User: A phenylalanine on a β-strand stands out in this target site, with charged residues on several sides. What makes a small binder better at holding on there?
Target, a YbjN domain-containing protein from Eggerthellaceae: MPSRPKSANIGMAAETGERITMADANSQALDFERALEAHGLKFDRIDVAEGDKPLVALNFGGGDFSYNHVRIHVFFDMDGESAQVVTSPIVSVPADKTAAVLLAVNSANTRFRWVKFYIDDDNDLIAEADAIISEPTGGEVLTELVGRTASIIDDVYADFMRAVWA
Starting design, a 65-residue minibinder: MKFINFDDFDPEFIKSVISLYRIFKRNGISLETMIKLLKQDPDFKDVFDDYDESDIRHFLKKLAQ

Predicted complex (target, then binder):
């Protein structure tokens, strides 16, 4: 079992007794970017302020997808041991359709693993997932999870739209 | 100094800014990152490039109300 980080990893963080959590989170974001590149997936590395979580975003939609556009944000927790996948609003939910959409949300959540759907405080339908990650597999885990998120939304999008327009 | 007036924009554009702000806030992302994004991202920069960071910060704080 290694008892200390490699010197290259330490170079990203101050050696003043601080943990190298930011370097670990940034290393995981870079691993994800490399995995995305290897799979031919386009992404944006978002330039974040000092002290903020590393952030990578992707766009899905059009072509054979049932939806035109969904943006997926991946936030890397500062300890480098987990990441959160959060989508842009999939649909906006009219107030008089909340009950119908909640039934469709429950159905989607029971049909699929990996991803949860919910209506947020602004009445937007959101998909969200979390991953526990570590080197060397974190990038591949997140690439798979993001792809599954996009595919699961594709499978249920028509159900959400029917509930909104019913 | 330019005040950013919500009524001067397409409502769908404002909704997209609000949605992004909410996602960032929920995930503990600073207002500073949001401001950087609005000035740099091709979807937003054509609107926000003309505004100082302080004007954008004021605008975003009004959204938080």
């Amino acid at each position: 079992m290694p008892s200390r980080p490699k010197s290259a990893n330490i170079g990203m963080a101050a050696e003043t007794g601080e943990r190298i959590t930011m370097a670990d989170a940034n290393s995981q974001a870079l691993d994800f970017e490399r995995a995305l590149e290897a799979h031919g997936l386009k992404f944006d590395r978002i330039d974040v302020a000092e002290g903020d979580k590393p952030l990578v975003a992707l766009n899905f939609g059009g072509g054979d997808f049932s939806y035109n556009h969904v943006r997926i944000h991946v936030f890397f927790d500062m300890d480098g041991e987990s990441a959160q996948v959060v989508t842009s609003p999939i649909v906006s939910v009219p107030a008089d359709k909340t009950a119908a959409v909640l039934l469709a949300v429950n159905s989607a959540n029971t049909r699929f693993r990996w991803v949860k759907f919910y209506i947020d405080d602004d009445n937007d339908l959101i998909a969200e997932a979390d991953a526990i990650i570590s080197e060397p597999t974190g990038g591949e885990v997140l690439t798979e999870l993001v792809g599954r998120t996009a595919s699961i939304i594709d499978d249920v999008y028509a159900d959400f739209m029917r509930a909104v327009w019913a | 100094m330019k005040f950013i007036n919500f009524d001067d924009f397409d409502p769908e554009f404002i909704k997209s800014v609000i949605s992004l702000y909410r996602i960032f806030k929920r995930n503990g992302i600073s207002l500073e990152t949001m401001i950087k994004l609005l000035k740099q991202d091709p979807d937003f920069k054509d609107v926000f490039d003309d505004y100082d960071e302080s004007d954008i910060r004021h605008f975003l704080k009004k959204l938080a109300q």

Model: That phenylalanine is the target's Phe75. In the starting model, the binder's Ile23 and Asn27 on helix 1 and Ile29 in the following loop pack against it. Elsewhere on helix 1, Lys15 and Arg22 form salt bridges with the target's Asp124 and Asp122. Loop residue Ser30 hydrogen-bonds to Asp52. On helix 2, Thr33 packs on Val48, Lys36 pairs with Asp47, and Leu37 packs on Ile46. Structures and verdicts alike are computed, not measured: a calculation judges whether each change helps, hurts or leaves binding as it was. Each design is compared with the incumbent, the best so far.

User: Start in the loop: leucine in place of Ile29, with aspartate in place of Ser30. How does that fare?

Model: The pair is predicted to be strongly deleterious, so the starting design remains the incumbent. There, Ile29 packs on the target's Asp52, Lys53 and Phe75, while Ser30 hydrogen-bonds to Asp52 through both backbone and side chain. The variant has no reliable modelled placement, so its contacts can't be compared. One likely factor is charge, since Asp30 would set a second negative group beside Asp52. The share of each mutation is unknown.

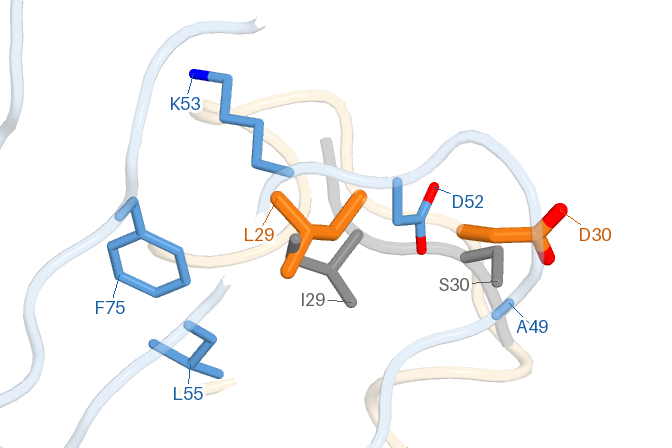
Close-up of leucine in place of Ile29 and aspartate in place of Ser30, old side chains gray and new ones orange, with target residues including Asp52, Lys53 and Phe75 in blue. Only one of the repeated predictions is pictured each time, with dashes for its possible hydrogen bonds; the text follows the consensus of the predictions, so the two can differ.

User: Now three mutations: threonine in place of Ser30, serine in place of Thr33 and asparagine in place of Lys36.

Model: This design comes out behind in the prediction, and the incumbent stays. Thr30 keeps both hydrogen bonds to the target's Asp52 and adds packing on it. Ser33 keeps what Thr33 had: packing on Val48 and hydrogen bonds to Asp52 and the backbone of Ala49. The visible loss is on helix 2, where Lys36 packed on Asp47, formed a salt bridge with it and bonded to Val48's backbone; Asn36 only grazes that area. New bonds from the binder's Lys15 and Arg26 don't rescue the prediction. Losing the positive charge opposite Asp47 may matter, though the three mutations aren't separated.

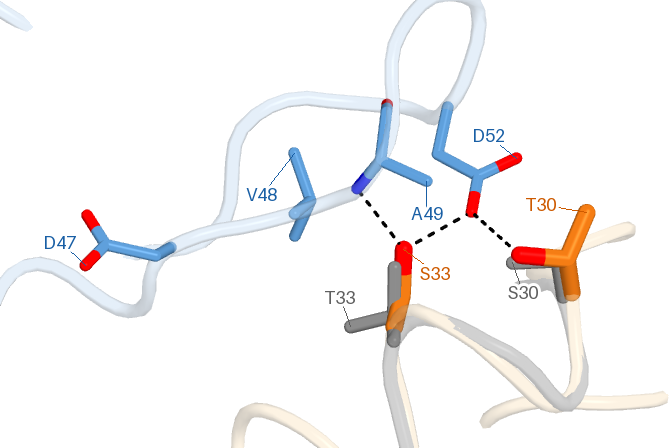
Close-up of serine in place of Thr33 and threonine in place of Ser30, with the target's Asp47, Val48, Ala49 and Asp52.

User: What about glutamine at two places, in place of Asn27 and in place of Ile29?

Model: Together they are predicted to improve binding, and both carry forward into a new incumbent. Asn27 packed on Phe75 and made a backbone hydrogen bond to the target's Lys53. Gln27 keeps both and adds side-chain hydrogen bonds to Lys53 and Gln84. Gln29 still packs on Asp52, Lys53 and Phe75, as Ile29 did, and gains a hydrogen bond to Lys53's backbone. Glutamine's longer, polar side chain plausibly suits this mixed surface. Arg26 also now bonds to Tyr118 and pairs with Glu128.

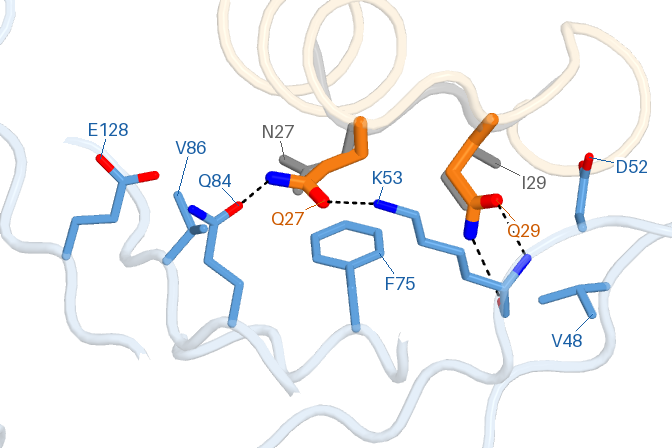
Close-up of glutamine in place of Asn27 and glutamine in place of Ile29, with target residues including Lys53, Phe75 and Gln84.

User: Could position 29 carry a charge? Try arginine in place of Gln29, plus histidine in place of Lys36.

Model: The predicted effect is negative, and large; the incumbent stands. It has Gln29 packed on the target's Asp52, Lys53 and Phe75 and bonded to Lys53's backbone, with Lys36 packed along Asp47, Val48 and Ala49 and paired with Asp47. The model can't place the variant with confidence. Arg29 would bring positive charge towards Lys53, a possible source of repulsion, but His36 may contribute too.

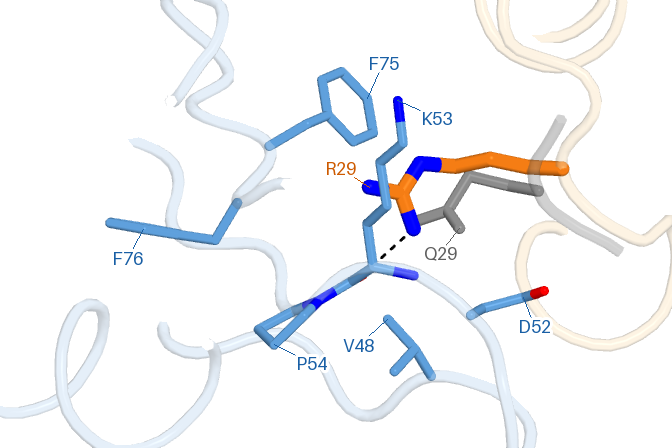
Close-up of arginine in place of Gln29, with target residues including Asp52, Lys53 and Phe75.

User: Consider lysine in place of Arg22, tryptophan in place of Gln27 and glutamate in place of Asp43.

Model: This is a much poorer predicted binder, and nothing carries forward. Lys22 holds Arg22's salt bridge with the target's Asp122 and adds one with Asp124. Trp27 spreads over Phe75, Gln84, Val86 and Glu128, but all of Gln27's hydrogen bonds to Lys53 and Gln84 are gone. Glu43 loses Asp43's bond to His69. Tryptophan's mostly nonpolar surface may be a poor exchange for glutamine's polar group, though the trio can't be untangled.

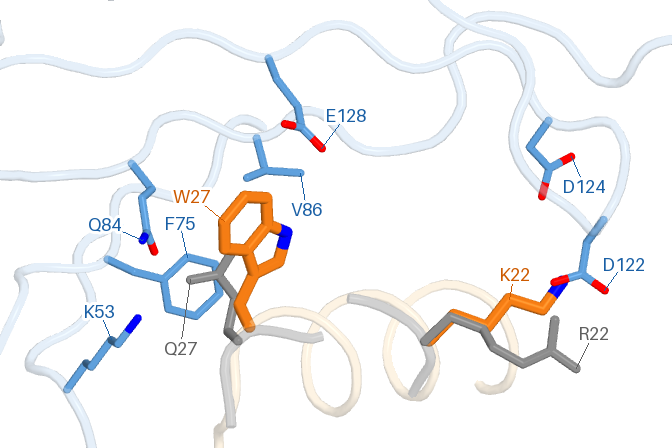
Close-up of tryptophan in place of Gln27 and lysine in place of Arg22, with target residues including Lys53, Phe75, Gln84 and Asp122.

User: And asparagine in place of Arg22 with tyrosine in place of Thr33?

Model: The combination is predicted to impair binding, so the incumbent is unchanged. Asn22 exchanges the salt bridge with the target's Asp122 for a hydrogen bond. Tyr33 reaches Val48, Asp52, Leu55 and Phe75 and bonds to Lys53's backbone, yet gives up Thr33's bonds to Asp52 and Ala49's backbone. Nearby, Ile23 leaves Phe75 and Val86 for Pro89, and Gln27 loses its backbone bond to Lys53. Tyrosine's bulk may be what unsettles these neighbors.

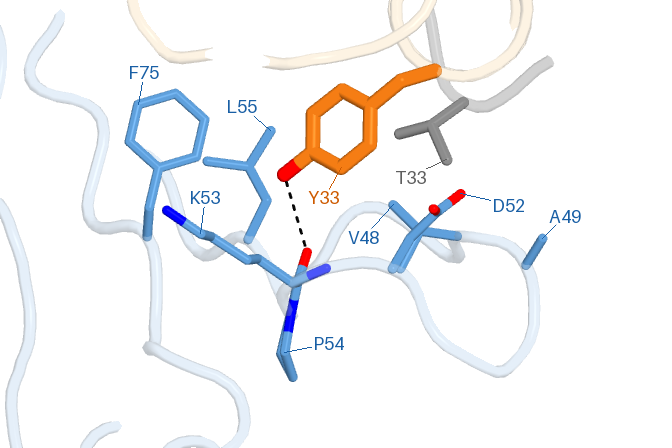
Close-up of tyrosine in place of Thr33, with target residues including Val48, Asp52, Lys53 and Phe75.

User: Next, tryptophan in place of Arg26 and lysine in place of Thr33.

Model: Strongly deleterious, according to the prediction, and the incumbent remains. Arg26 hydrogen-bonds to the target's Tyr118 and forms a salt bridge with Glu128; Thr33 packs on Val48 and bonds to Asp52 and Ala49's backbone. No trustworthy pose emerges for the variant. Trp26 has no positive charge to offer Glu128, which may be part of the problem, but Lys33 can't be ruled out.

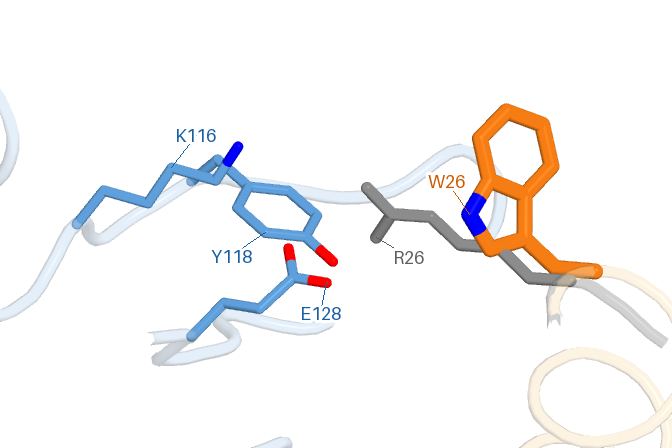
Close-up of tryptophan in place of Arg26, laid onto the earlier design's pose, with the target's Lys116, Tyr118 and Glu128.

User: What if histidine goes in place of Ile18, asparagine in place of Leu20 and tyrosine in place of Gly28?

Model: The set is predicted to be neutral, so the incumbent is kept. Gly28 merely touches the target's Asp52, whereas Tyr28 packs on Val48, Asp52, Lys53 and Phe75 and bonds to Lys53's backbone. In exchange, Gln27 loses its backbone bond to Lys53, Ile23 moves from Phe75 to Pro89, and Phe24 moves from Leu55 to His73. His18 and Asn20 stay at the margin, like the residues they replace. Gains and losses may simply offset each other.

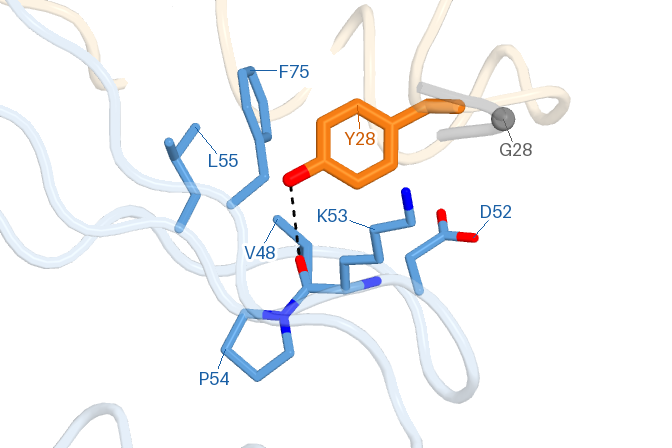
Close-up of tyrosine in place of Gly28, with target residues including Val48, Asp52, Lys53 and Phe75.

User: Try proline in place of Ser19 and histidine in place of Leu20, both on helix 1.

Model: This design falls far behind in the prediction, and the incumbent holds. Locally little seems to change: Pro19 packs on the target's Pro89 as Ser19 did, and His20 has only marginal contact, as Leu20 had. Farther away, Pro42 no longer packs on Asp44 and Asp43 loses its bond to His69, while Gln40 gains one to Arg45's backbone. Proline fits poorly inside helices, so strain in helix 1 is a reasonable suspicion.

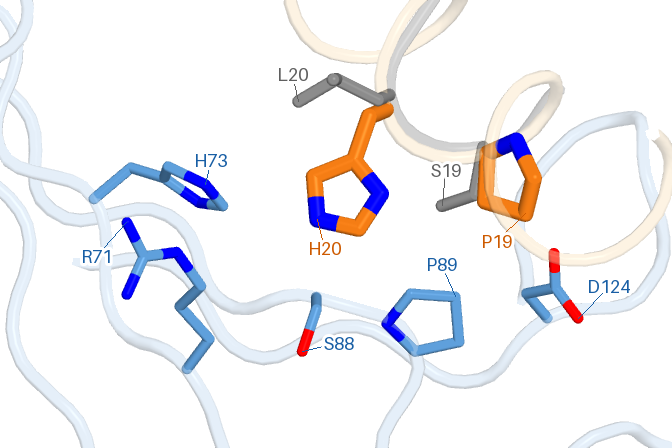
Close-up of proline in place of Ser19 and histidine in place of Leu20, with target residues including His73, Ser88 and Pro89.

User: Would greasier side chains help helix 2, with valine in place of Glu32 and methionine in place of Thr33?

Model: They are predicted to be deleterious by a wide margin, leaving the incumbent in place. Its Glu32 packs on the target's Ala49, and Thr33 combines packing on Val48 with hydrogen bonds to Asp52 and Ala49's backbone. The variant's pose is too uncertain to read. Methionine lacks threonine's hydroxyl group, so those bonds would probably be lost; Val32's contribution is unknown.

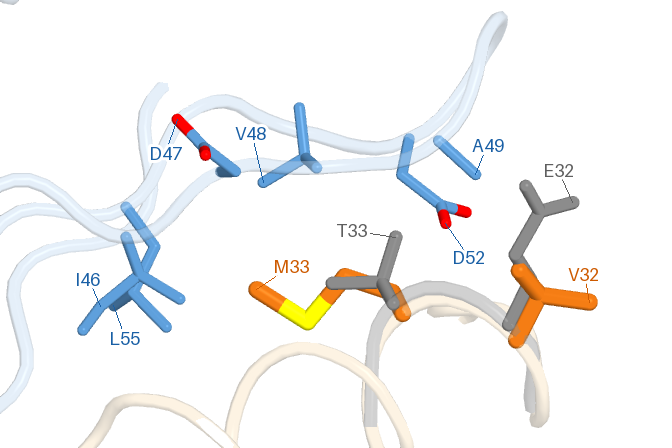
Close-up of methionine in place of Thr33 and valine in place of Glu32, with target residues including Val48, Ala49 and Asp52.

User: How about glycine in place of Arg22 and isoleucine in place of Gln29?

Model: The prediction sees no real difference, so the incumbent stays. Gly22 barely meets the target's Asp122, without Arg22's salt bridge. Ile29 packs on Lys53 and Phe75 but drops Gln29's contact with Asp52 and bond to Lys53's backbone. Arg26 switches from Tyr118 and Glu128 to a salt bridge with Asp120, Ser19 gains a bond to Asp124, and Ile23 loses Phe75. The new polar contacts may compensate, but the contacts alone don't settle it.

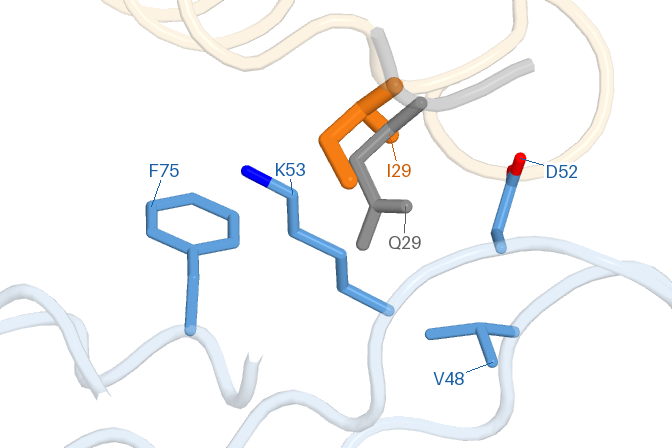
Close-up of isoleucine in place of Gln29, with the target's Val48, Asp52, Lys53 and Phe75.

User: Then histidine in place of Arg22, lysine in place of Arg26 and serine in place of Asp41?

Model: Binding is predicted to be about the same, and none of the three is adopted. His22 packs on the target's Asp122 without the salt bridge. Lys26 keeps the bond to Tyr118 but not the pairing with Glu128. Ser41 replaces Asp41's packing and salt bridge on Arg71 with a hydrogen bond. Lys36 also loses its salt bridge with Asp47, and Asp43 its bond to His69, while Gln40 gives up packing on Ile46 and gains a bond to Asp47. With so much lost, the contacts don't explain the neutral result.

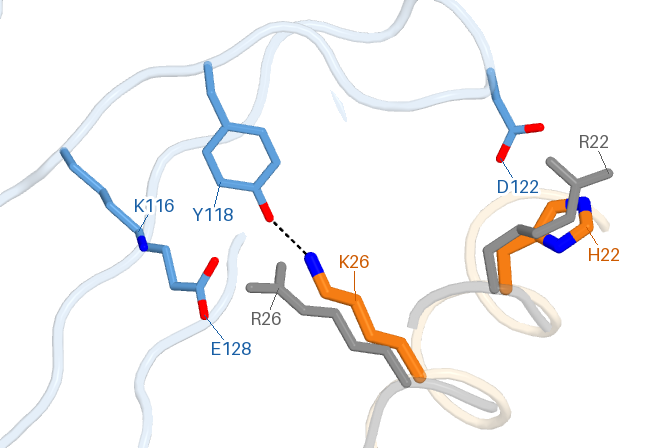
Close-up of lysine in place of Arg26 and histidine in place of Arg22, with the target's Lys116, Tyr118, Asp122 and Glu128.

User: Proline in place of Gln27, alongside lysine in place of Asp41?

Model: A far poorer predicted binder; the incumbent survives. Gln27 makes backbone and side-chain bonds to the target's Lys53, another bond to Gln84, and packs on Phe75. Asp41 pairs with Arg71. The variant yields no dependable pose. Proline's poor fit in a helix is a plausible cause, but reversing the charge at position 41 happens at the same time.

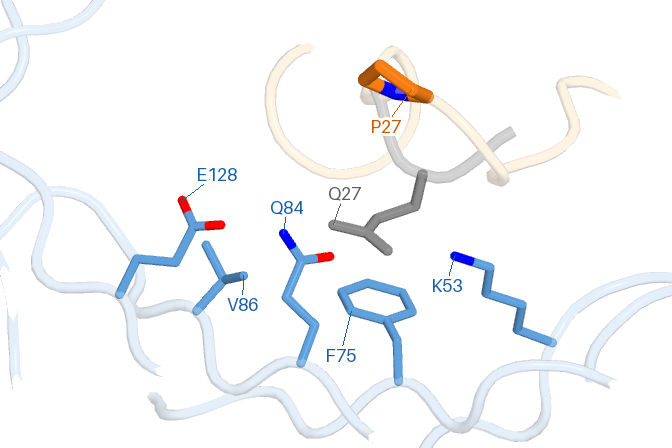
Close-up of proline in place of Gln27, with target residues including Lys53, Phe75 and Gln84.

User: Bring back threonine in place of Ser30, now with phenylalanine in place of Leu37.

Model: This design comes out ahead in the prediction, and both mutations join the incumbent. Leu37 packed only on the target's Ile46; Phe37 covers Ile46, Leu55 and His73. Thr30 retains both of Ser30's hydrogen bonds to Asp52 and packs on it as well. The larger aromatic ring probably buries more nonpolar surface, though the two contributions aren't isolated.

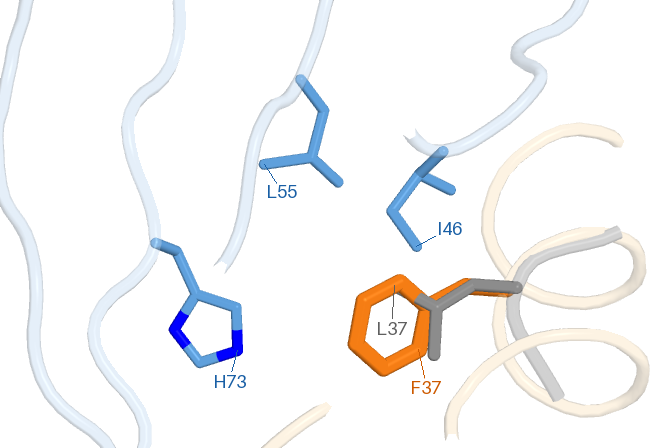
Close-up of phenylalanine in place of Leu37, with the target's Ile46, Leu55 and His73.

User: Can aromatic rings help elsewhere, with tyrosine in place of Ile18 and histidine in place of Thr30?

Model: Their predicted effect is neutral, so Ile18 and Thr30 stay. Tyr18 packs on the target's Asp122, which Ile18 barely reached. His30 reproduces Thr30's contacts with Asp52: backbone bond, side-chain bond and packing. That preserved pattern is consistent with the lack of change.

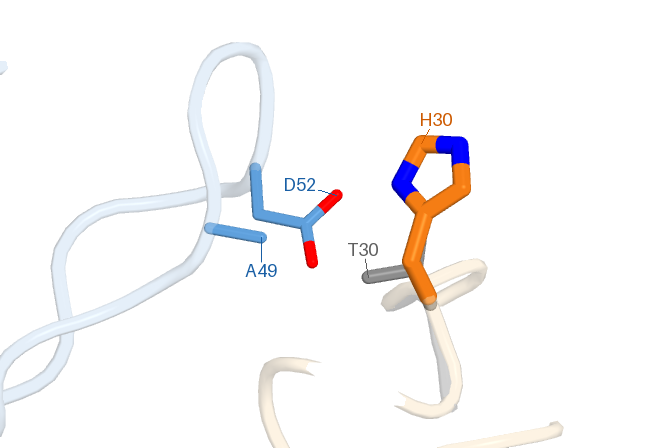
Close-up of histidine in place of Thr30, with the target's Ala49 and Asp52.

User: What about arginine in place of Leu20 and glutamate in place of Gln27?

Model: Again the prediction barely moves, and the incumbent is retained. Glu27 keeps the backbone bond to the target's Lys53, the bond to Gln84 and the packing on Phe75, while a salt bridge with Lys53 replaces the side-chain hydrogen bond. Arg20 now packs on His73 but sits near Arg71. Attraction at Lys53 may be offset by repulsion at Arg71.

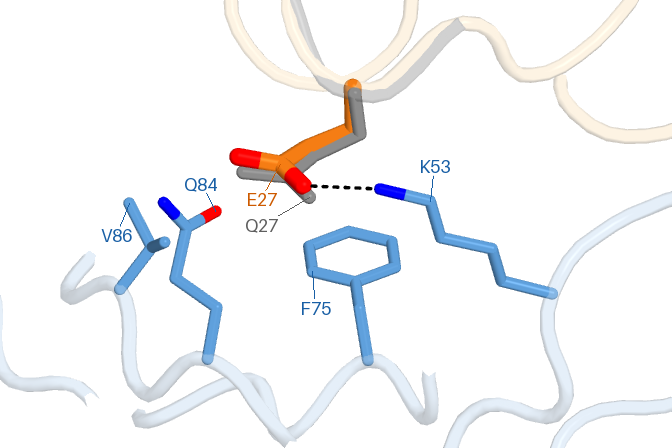
Close-up of glutamate in place of Gln27, with the target's Lys53, Phe75, Gln84 and Val86.

User: Three at once: isoleucine in place of Phe6, methionine in place of Ile23 and serine in place of Thr33.

Model: They are predicted to be beneficial together, and all three enter the incumbent. Met23 keeps Ile23's packing on the target's Phe75 and Val86 and adds His73. Ser33 preserves Thr33's packing on Val48 and Asp52 and its bonds to Asp52 and Ala49's backbone. Position 6 has no lasting target contact either way. Phe24 does lose Leu55 and Phe75, and Lys36 its salt bridge with Asp47. Methionine's longer nonpolar chain may help, but the contacts don't assign credit.

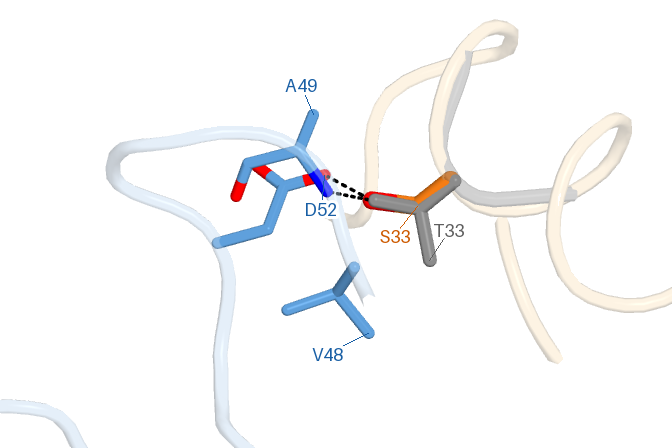
Close-up of serine in place of Thr33, with the target's Val48, Ala49 and Asp52.

User: And lysine in place of Gln27, lysine in place of Ser33 and tyrosine in place of Lys36?

Model: Binding is predicted to be severely impaired, so the incumbent is kept. Its Gln27 bonds to the target's Lys53 and Gln84, Ser33 to Asp52 and Ala49's backbone, and Lys36 packs on Asp47, Val48 and Ala49. No convincing pose exists for the variant. Lys27 would face Lys53 with the same charge, a likely difficulty, though any of the three could be responsible.

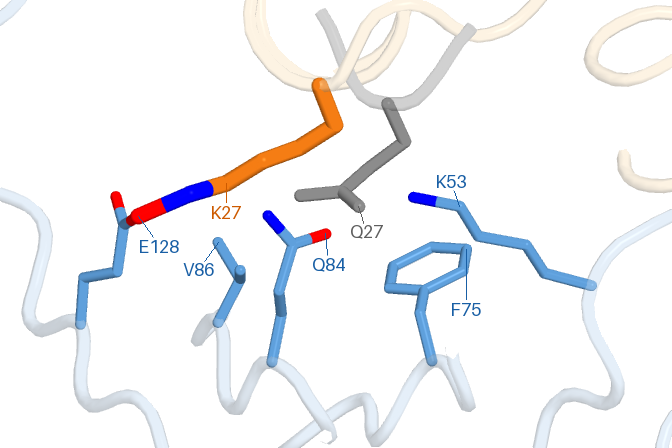
Close-up of lysine in place of Gln27, with target residues including Lys53, Phe75 and Gln84.

User: Which design is best overall, and what does this target want from a binder?

Model: The best is the incumbent after the isoleucine, methionine and serine mutations, predicted to be a far better binder than the starting design.
Final design: MKFINIDDFDPEFIKSVISLYRMFKRQGQTLESMIKFLKQDPDFKDVFDDYDESDIRHFLKKLAQ

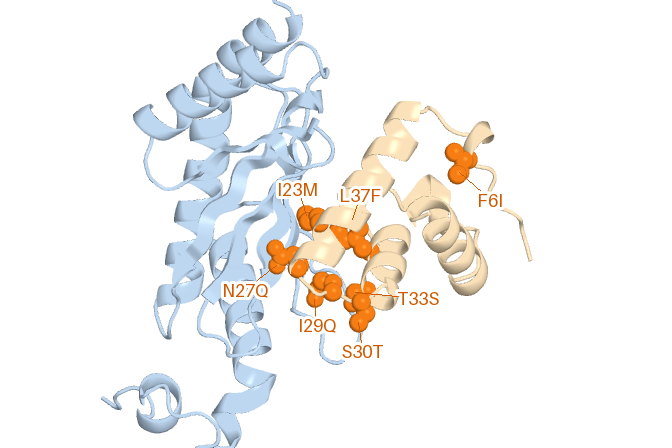
The whole final complex, target pale blue and binder pale orange, with the side chains that differ from the start as orange spheres.

Model: The predictions favor a polar, mid-sized side chain at position 27 that bonds to the target's Lys53 and Gln84 while packing on Phe75. Glutamine does this, and glutamate looks equivalent; designs with tryptophan, proline or lysine there fare much worse. At 29, glutamine suits the mix of Asp52, Lys53 and Phe75, while the arginine design does badly. Isoleucine came out neutral there beside another mutation, so glutamine isn't strictly required.

Position 30 calls for a side chain that hydrogen-bonds to Asp52: threonine, serine or histidine, but probably not aspartate. Position 33 favors a small hydroxyl residue beside Val48, Ala49 and Asp52; every design with tyrosine, lysine or methionine there falls behind. Nonpolar bulk looks useful at 37, where phenylalanine covers Ile46, Leu55 and His73, and at 23, where methionine lies on His73, Phe75 and Val86. Lysine at 36 is the safest choice, since all designs replacing it lose ground.

The rim seems more forgiving. Arg22 pairs with Asp122 and Asp41 with Arg71, yet some designs lacking those salt bridges are predicted to be neutral. The clearest cautions are proline within helix 1 and positive charge facing Lys53. Because every design combined several mutations, these remain leanings for single positions, not proof.